# Shaping a minibinder around a leucine of tRNA 2-thiouridine synthesizing protein D

A leucine at the start of a helix sits in the middle of this site, with nonpolar surface on one side and arginines on the other. It belongs to the target, tRNA 2-thiouridine synthesizing protein D from Gammaproteobacteria.

Target sequence: MKYLINVSAPPSSQSSLSALRFCRALLKQEHELLRVFFYGEGVYNANSLLSPPSDENNMEQLWREFAQTHKVELVVCIAAAVRRGLLNEEEAQRYDKPASNIQAPFIVSGLGQLVEASVLADRTMTFS

The starting binder, a helical protein of 85 residues: SEEKEELEKFVEILDKIEDEDPLVELFVDFLDGVDSEEDLEEFVDKFFDAFVSQAEEEGIELDEEDKEIVRSVLEIIFKKQLENQ

Modelled complex:
Amino acid sequence: MKYLINVSAPPSSQSSLSALRFCRALLKQEHELLRVFFYGEGVYNANSLLSPPSDENNMEQLWREFAQTHKVELVVCIAAAVRRGLLNEEEAQRYDKPASNIQAPFIVSGLGQLVEASVLADRTMTFS
Amino acid sequence: SEEKEELEKFVEILDKIEDEDPLVELFVDFLDGVDSEEDLEEFVDKFFDAFVSQAEEEGIELDEEDKEIVRSVLEIIFKKQLENQ
Repeated sequence: MKYLINVSAPPSSQSSLSALRFCRALLKQEHELLRVFFYGEGVYNANSLLSPPSDENNMEQLWREFAQTHKVELVVCIAAAVRRGLLNEEEAQRYDKPASNIQAPFIVSGLGQLVEASVLADRTMTFS
Repeated sequence: SEEKEELEKFVEILDKIEDEDPLVELFVDFLDGVDSEEDLEEFVDKFFDAFVSQAEEEGIELDEEDKEIVRSVLEIIFKKQLENQ
């Protein structure tokens, strides 16, 4: 089955880790993970500057490594990200900012890509 | 297919919206909340109205064909979600 996973849970929430564990279980069961879509407060999972204490998970690192290992598309809602101070290089240039804090494999996109994924997916689940 | 073409047209229309953050929140809330055919009809209407209002505020012109495509694709999505429960 093709899954779309939507994440509005921030990195400080156990629900973000639960989403990642669910994604791992999907792939172990040989389901297809179409993409993970981060929106609302979930966009903070894409923040490459996250520096939690060493006894806490770095959710950006965990999501990044997961996506690199499994070639899963990690999509960040561009409008939610920009208003929260999360920019890739292209958006940092567009807004005349001196730095960016979203890096590969996270990509930015919007509602159109979410709608497309929702049509293509067999199952959609949201972690808030 | 005709549904694939309508989806592509809807995605192109959506890509023109700059202030889409509230629409994303609303879309996901409705996907999570649809439990009945009555919900499906209500959520399609509410999202459609929010979308058209936002497009008008941004000066995006939608003809009647565009509006029919938007509504048709929303019905497909929410009906699929309802059937998956």

All structures and binding outcomes here are computed predictions, not experimental measurements.

In the starting model, binder helices 1 and 2 cover target Leu111 and the helix running on to Val119. Helix 2 also reaches target Tyr39, Arg83, Arg84 and Thr126, while helix 4 hydrogen bonds to the backbone around target Ala121. Changes are always in the binder, and each design is compared with the parent sequence, meaning the best one so far.

## Design 1

Leu14→Ile + Phe27→Lys + Gln81→Tyr + Asn84→Leu ranks far lower than the parent sequence. The variant cannot be placed reliably, so only the old contacts offer clues. Binder Phe27 lies against target Leu111, Leu114, Val115 and Ser118, and burying a lysine among these mostly nonpolar groups is probably costly. The other changes may contribute too.

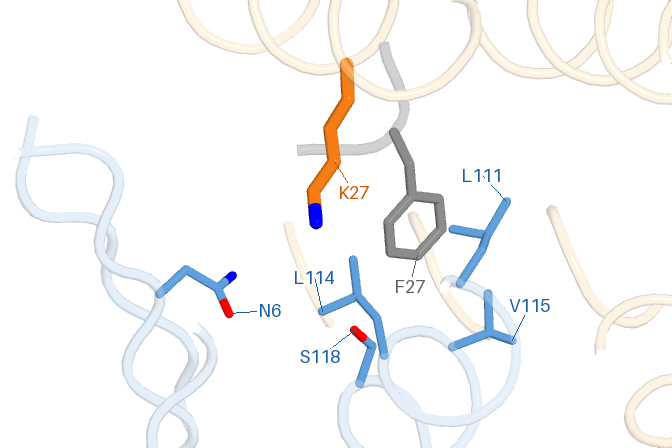
Phe27→Lys laid onto the parent pose, with the old side chain gray, the new one orange, and target residues including Leu111, Leu114 and Val115 blue. Here and below, any dashes link polar atoms that lie close in one sampled model; the text counts only contacts that most of the models share.

## Design 2

Val11→His + Asp21→Met is strongly disfavored by the calculation. Histidine keeps the valine's contact with target Gly112. Methionine still touches target Ala79 and Arg83, but cannot reproduce the aspartate's salt bridges to Arg83 and Arg84. Lost charge pairing is a plausible cause, although the bulkier histidine could also disturb helix 1.

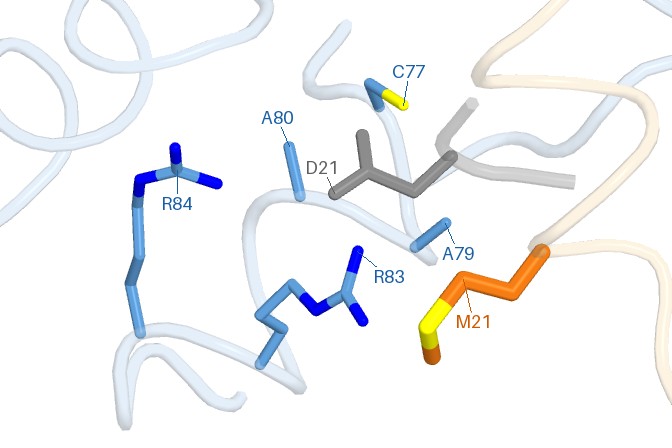
Asp21→Met beside target Ala79, Ala80, Arg83 and Arg84.

## Design 3

Glu18→Ala + Asp21→Ser + Asp32→Tyr + Val73→Met ranks far worse. Binder Ser21 only grazes target Ala79, and Tyr32 leaves target Thr126 for Asn6 and Tyr39. The binder settles into a different position, in which its Glu20 gives up the backbone of target Leu111 and pairs with target Arg94. The new contacts apparently do not make up for the old arrangement.

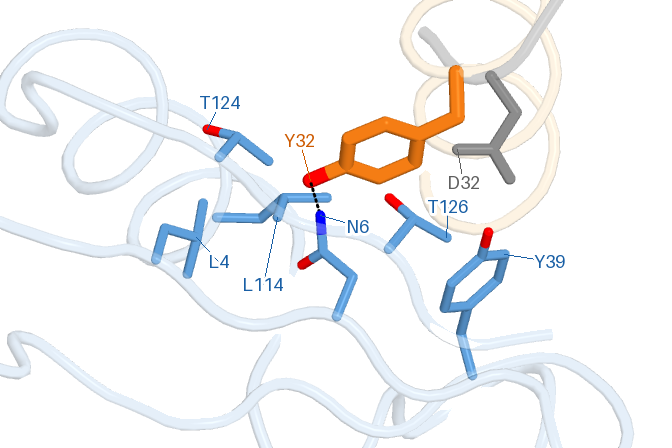
Asp32→Tyr near target Asn6, Tyr39 and Thr126, with the old binder laid onto the new pose.

## Design 4

Glu3→Leu + Ile76→Tyr ranks higher. Neither old residue has a lasting contact with the target, whereas both new ones rest against target Val119. Enclosing that nonpolar side chain from helices 1 and 4 may explain the gain, though neither change is tested alone. Binder Gln81 also gains a hydrogen bond to the backbone of target Thr124, while Asp32 loses its bond to target Thr126. Both changes are carried forward.

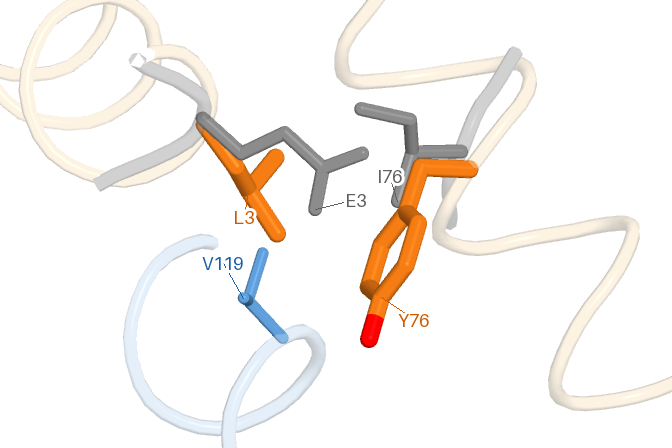
Glu3→Leu and Ile76→Tyr with target Val119.

## Design 5

With Leu7→Arg + Lys80→Phe, the binder ranks far lower. Binder Arg7 forms a salt bridge with target Glu116, and Phe80 touches target Val119. However, a phenyl ring cannot donate the hydrogen bonds that lysine makes to the backbone of target Val119 and Ala121. That loss, along with reduced packing by binder Leu14 and Leu23, may outweigh the new ion pair.

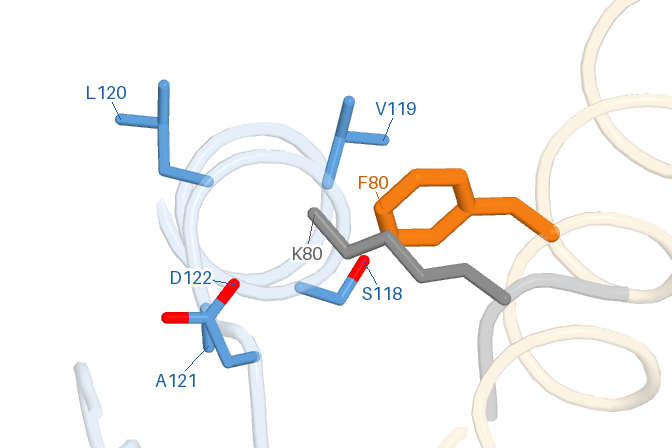
Lys80→Phe beside the target segment from Ser118 to Asp122.

## Design 6

Leu23→Phe + Phe27→Val + Asp32→Tyr + Lys80→Glu is heavily disfavored, and no dependable model of the complex emerges. Valine would fill less of the space beside target Leu114 and Val115, and glutamate cannot donate to backbone carbonyls as binder Lys80 does. Either could hurt, but the four changes cannot be separated.

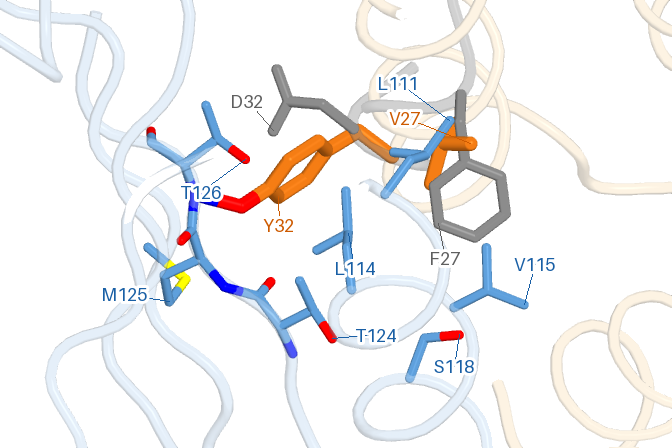
Asp32→Tyr and Phe27→Val with target Leu114, Val115, Ser118 and Thr126.

## Design 7

Leu3→Phe + Gln81→Asn ranks about level with the parent sequence and is not kept. Phenylalanine takes over the leucine's contact with target Val119, while the shorter asparagine loses the hydrogen bond to the backbone of target Thr124. Binder Asp32 regains its bond to target Thr126, so small gains and losses may cancel.

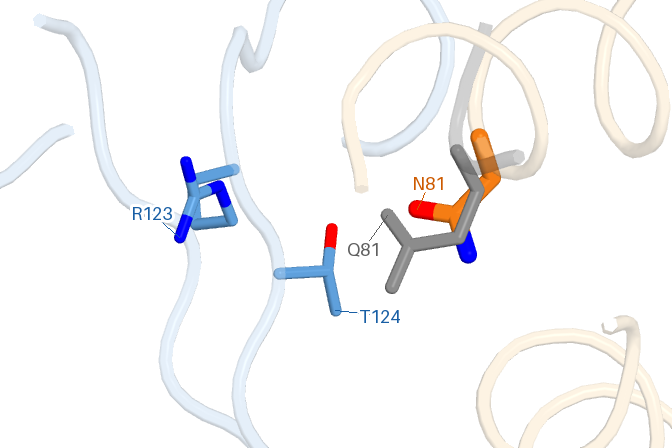
Gln81→Asn near target Arg123 and Thr124.

## Design 8

Leu7→Asn + Asp19→Leu + Leu23→Phe + Val73→Leu ranks much worse. Binder Leu19 now reaches target Leu111, but Phe23 loses touch with it, and binder Glu20 loses its packing and backbone hydrogen bond there. Binder Asn7 also puts a polar amide against target Val119. Disruption around target Leu111 is a reasonable suspect, without pointing to any single change.

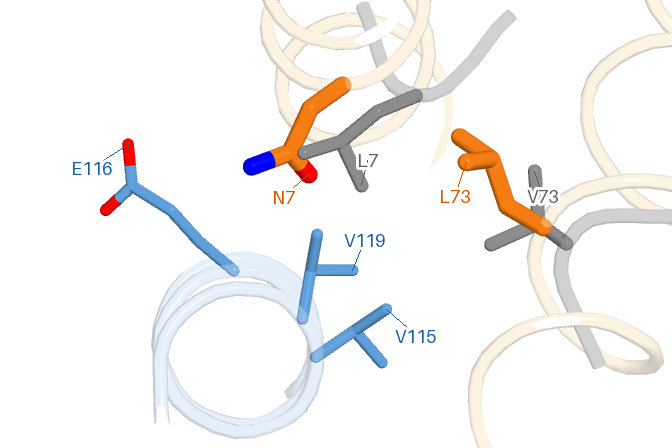
Leu7→Asn and Val73→Leu near target Val115, Glu116 and Val119.

## Design 9

Glu25→Arg leaves the ranking essentially unchanged, so the parent sequence stays. The glutamate lies against target Tyr39, while the arginine sits near the positive charge of target Arg84. One might expect repulsion, but a long, flexible side chain may have enough access to solvent to soften it.

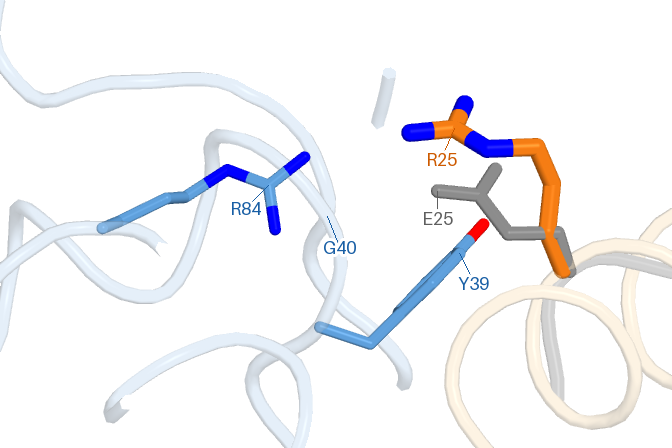
Glu25→Arg beside target Tyr39, Gly40 and Arg84.

## Design 10

For Leu3→Ile + Asp21→Ile, the result is a far lower rank. Binder Ile3 no longer holds target Val119. Binder Ile21 fits against target Ala79, Ala80 and Arg83, but the salt bridge to that arginine is gone. As in design 2, nonpolar contact seems a poor substitute for charge here, although a second change again shares the possible blame.

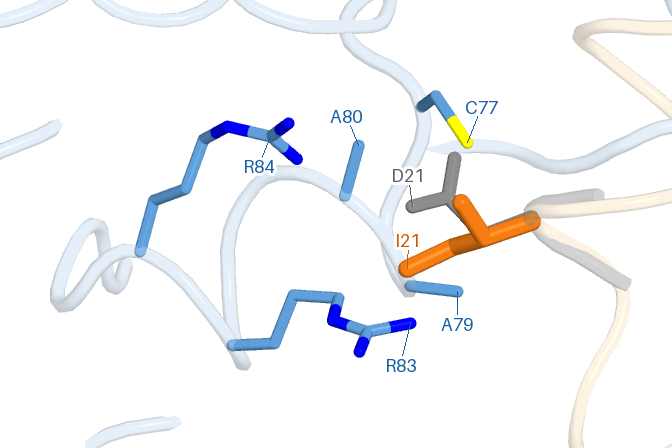
Asp21→Ile among target Ala79, Ala80, Arg83 and Arg84.

## Design 11

Leu7→Arg + Asp19→Glu + Glu20→Tyr + Phe27→Glu ranks far below the parent sequence. Its position on the target is too uncertain to interpret. Judging from the parent, it removes the carboxylate that bonds to the backbone of target Leu111 and puts a charge against target Leu114 and Val115, both plausible penalties.

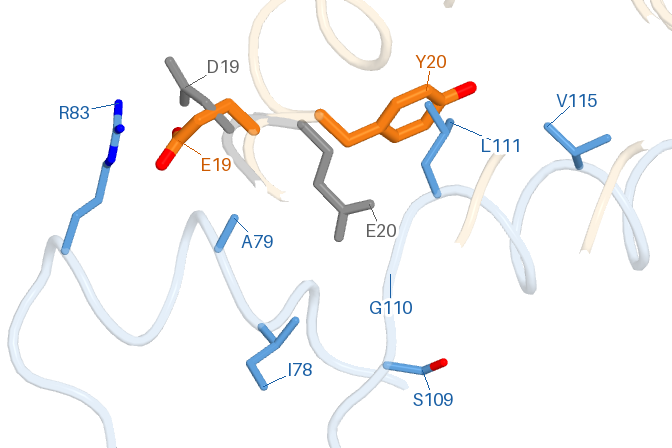
Glu20→Tyr and Asp19→Glu laid onto the parent pose near target Arg83, Gly110 and Leu111.

## Design 12

Ser72→Ala makes no real difference to the ranking and is dropped. Neither side chain at this helix 4 position engages the target consistently. Alanine generally suits a helix better than serine, but no such benefit shows here.

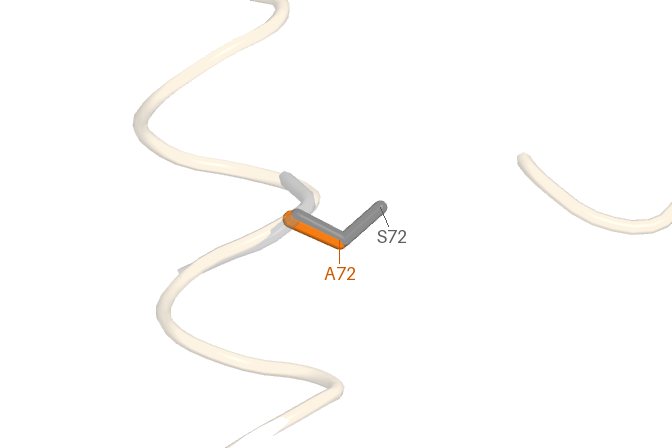
Ser72→Ala, with no target residue near enough to draw.

## Design 13

Asp19→Gln + Asp21→Met is disfavored by the calculation. Binder loop position 19 has no stable contact before or after. Binder Met21 touches target Ala79 and Ala80 but gives up the salt bridge with target Arg83, which makes the loss of the acid at position 21 the likelier cause.

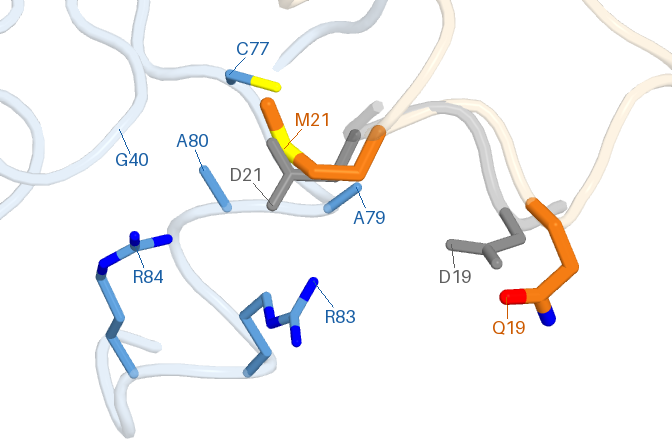
Asp21→Met and Asp19→Gln near target Ala79, Ala80, Arg83 and Arg84.

## Design 14

Asp32→Leu, on its own, ranks far worse. Leucine touches target Thr126 just as aspartate does, and the losses appear elsewhere. Binder Val28 leaves target Asn6, and binder Gln81 and Asn84 lose hydrogen bonds to target Thr124 and Arg123, respectively. Leucine may therefore alter how the binder sits along this target strand.

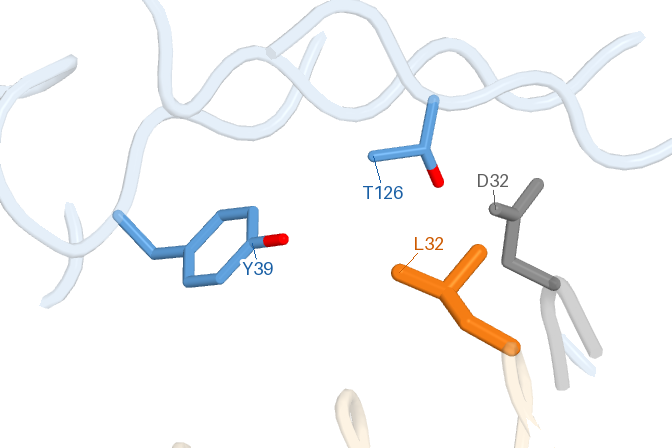
Asp32→Leu with target Tyr39 and Thr126.

## Design 15

Leu14→Ala is favored by the calculation and enters the parent sequence. The leucine in helix 1 spans target Leu111, Gly112 and Val115, whereas alanine reaches only Leu111. In return, binder Phe47 meets target Leu111, binder Leu7 meets target Val115, and binder Glu25 pairs with target Arg84. A smaller side chain probably lets its neighbors settle onto the target.

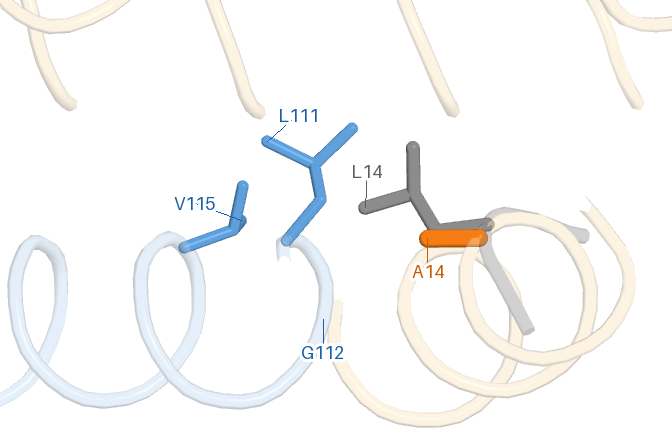
Leu14→Ala facing target Leu111, Gly112 and Val115.

## Design 16

Asp63→Thr + Lys79→Gln ranks about the same, and neither change is retained. These binder positions, in a loop and in helix 4, make no persistent contact with the target in either version, which fits the indifference to losing their charges.

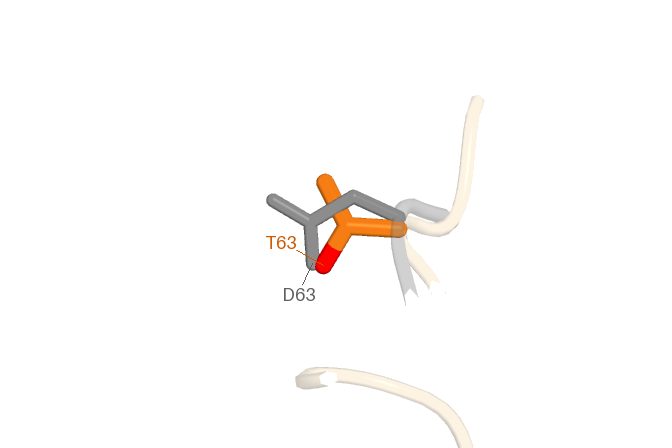
Asp63→Thr, with no target residue within drawing distance.

## Design 17

Asp29→Glu + Asp32→Leu ranks lower. Binder position 29 stays out of regular contact. Binder Leu32 remains against target Thr126 but cannot make the hydrogen bond that aspartate has in this parent, and the salt bridge from binder Glu25 to target Arg84 disappears. Taken with design 14, this points toward the leucine.

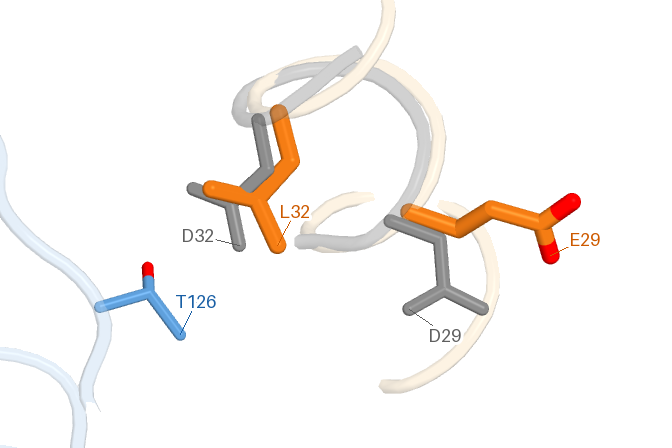
Asp32→Leu and Asp29→Glu with target Thr126.

## Design 18

Glu2→Arg + Glu20→Asp + Glu25→Arg + Ile69→Ala ranks better, and all four changes are carried forward. Binder Asp20 keeps the hydrogen bond to the backbone of target Leu111 with a shorter, less flexible side chain. Binder Arg25 forms a salt bridge with target Glu41 despite lying near target Arg84, and binder Val24 gains contact with target Leu114. Positions 2 and 69 remain off the interface.

The helix 2 changes are the natural candidates, but none is isolated here, and Glu25→Arg alone is neutral in the earlier parent of design 9.

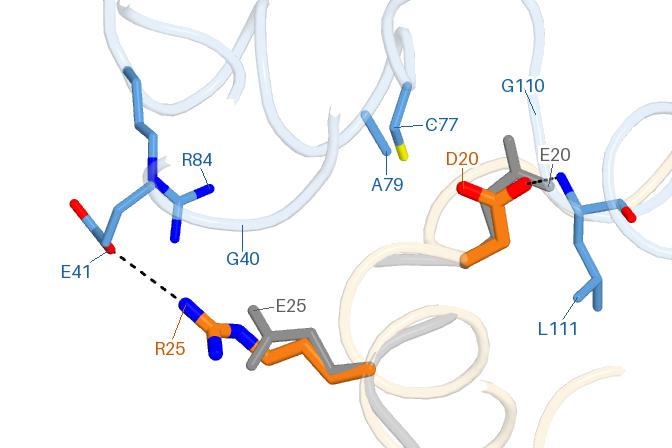
Glu20→Asp and Glu25→Arg with target Glu41, Arg84, Gly110 and Leu111.

## Design 19

Asp32→Ile ranks on a par with the parent sequence and is not adopted. Isoleucine keeps the contact with target Thr126 and loses the hydrogen bond. Neither a missing bond nor nonpolar character alone can therefore explain the leucine results. Side-chain shape or the altered parent may matter, but the contacts do not settle it.

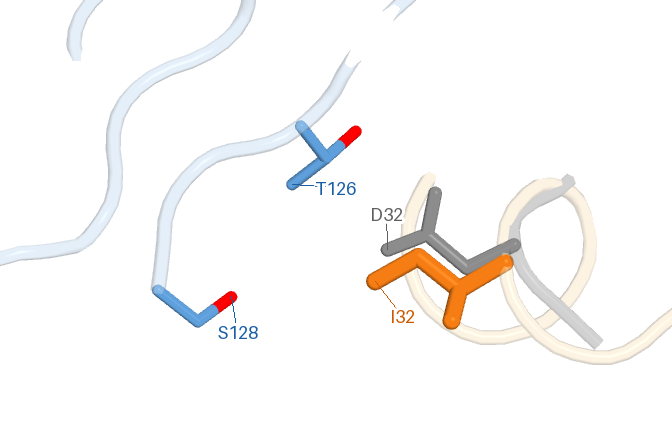
Asp32→Ile beside target Thr126 and Ser128.

## What the predictions favor

The best overall is design 18, which ranks far above the start and has a confidently predicted interface. It carries Glu2→Arg + Glu3→Leu + Leu14→Ala + Glu20→Asp + Glu25→Arg + Ile69→Ala + Ile76→Tyr.

Final sequence: SRLKEELEKFVEIADKIEDDDPLVRLFVDFLDGVDSEEDLEEFVDKFFDAFVSQAEEEGIELDEEDKEAVRSVLEYIFKKQLENQ

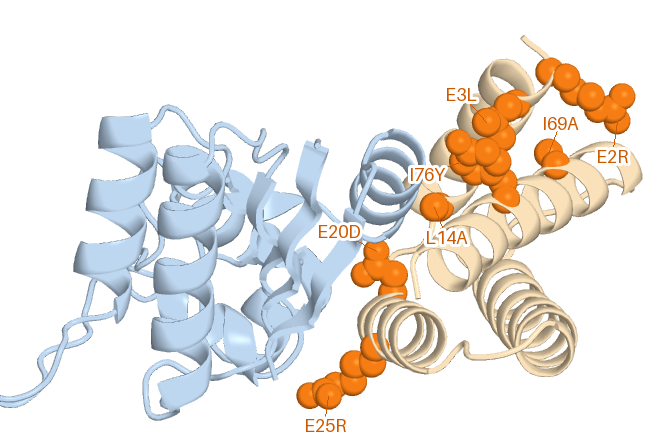
The final complex, with the target pale blue, the binder pale orange, and side chains that differ from the start as orange spheres.

The predictions favor nonpolar cover along the target helix from Leu111 to Val119. Binder Leu7, Leu23, Val24, Phe27, Phe47 and Tyr76 supply much of it, and alanine does better than leucine at position 14. Designs with polar or charged residues at binder positions 7 or 27 all rank far lower, though always alongside other changes.

Around that core, the models favor matched polar groups: an acid at binder position 20 for the backbone of target Leu111, aspartate at 21 for target Arg83 and Arg84, and lysine at 80 for the backbone around target Val119 and Ala121. These preferences are also inferred from combined changes. Binder position 25 accepts either glutamate or arginine.

For predicted binding, avoid trading those polar partners for extra hydrophobic bulk, and avoid leucine at binder position 32, even though isoleucine is tolerated there in the final sequence. Changes made only at positions away from the target leave the ranking about where it is.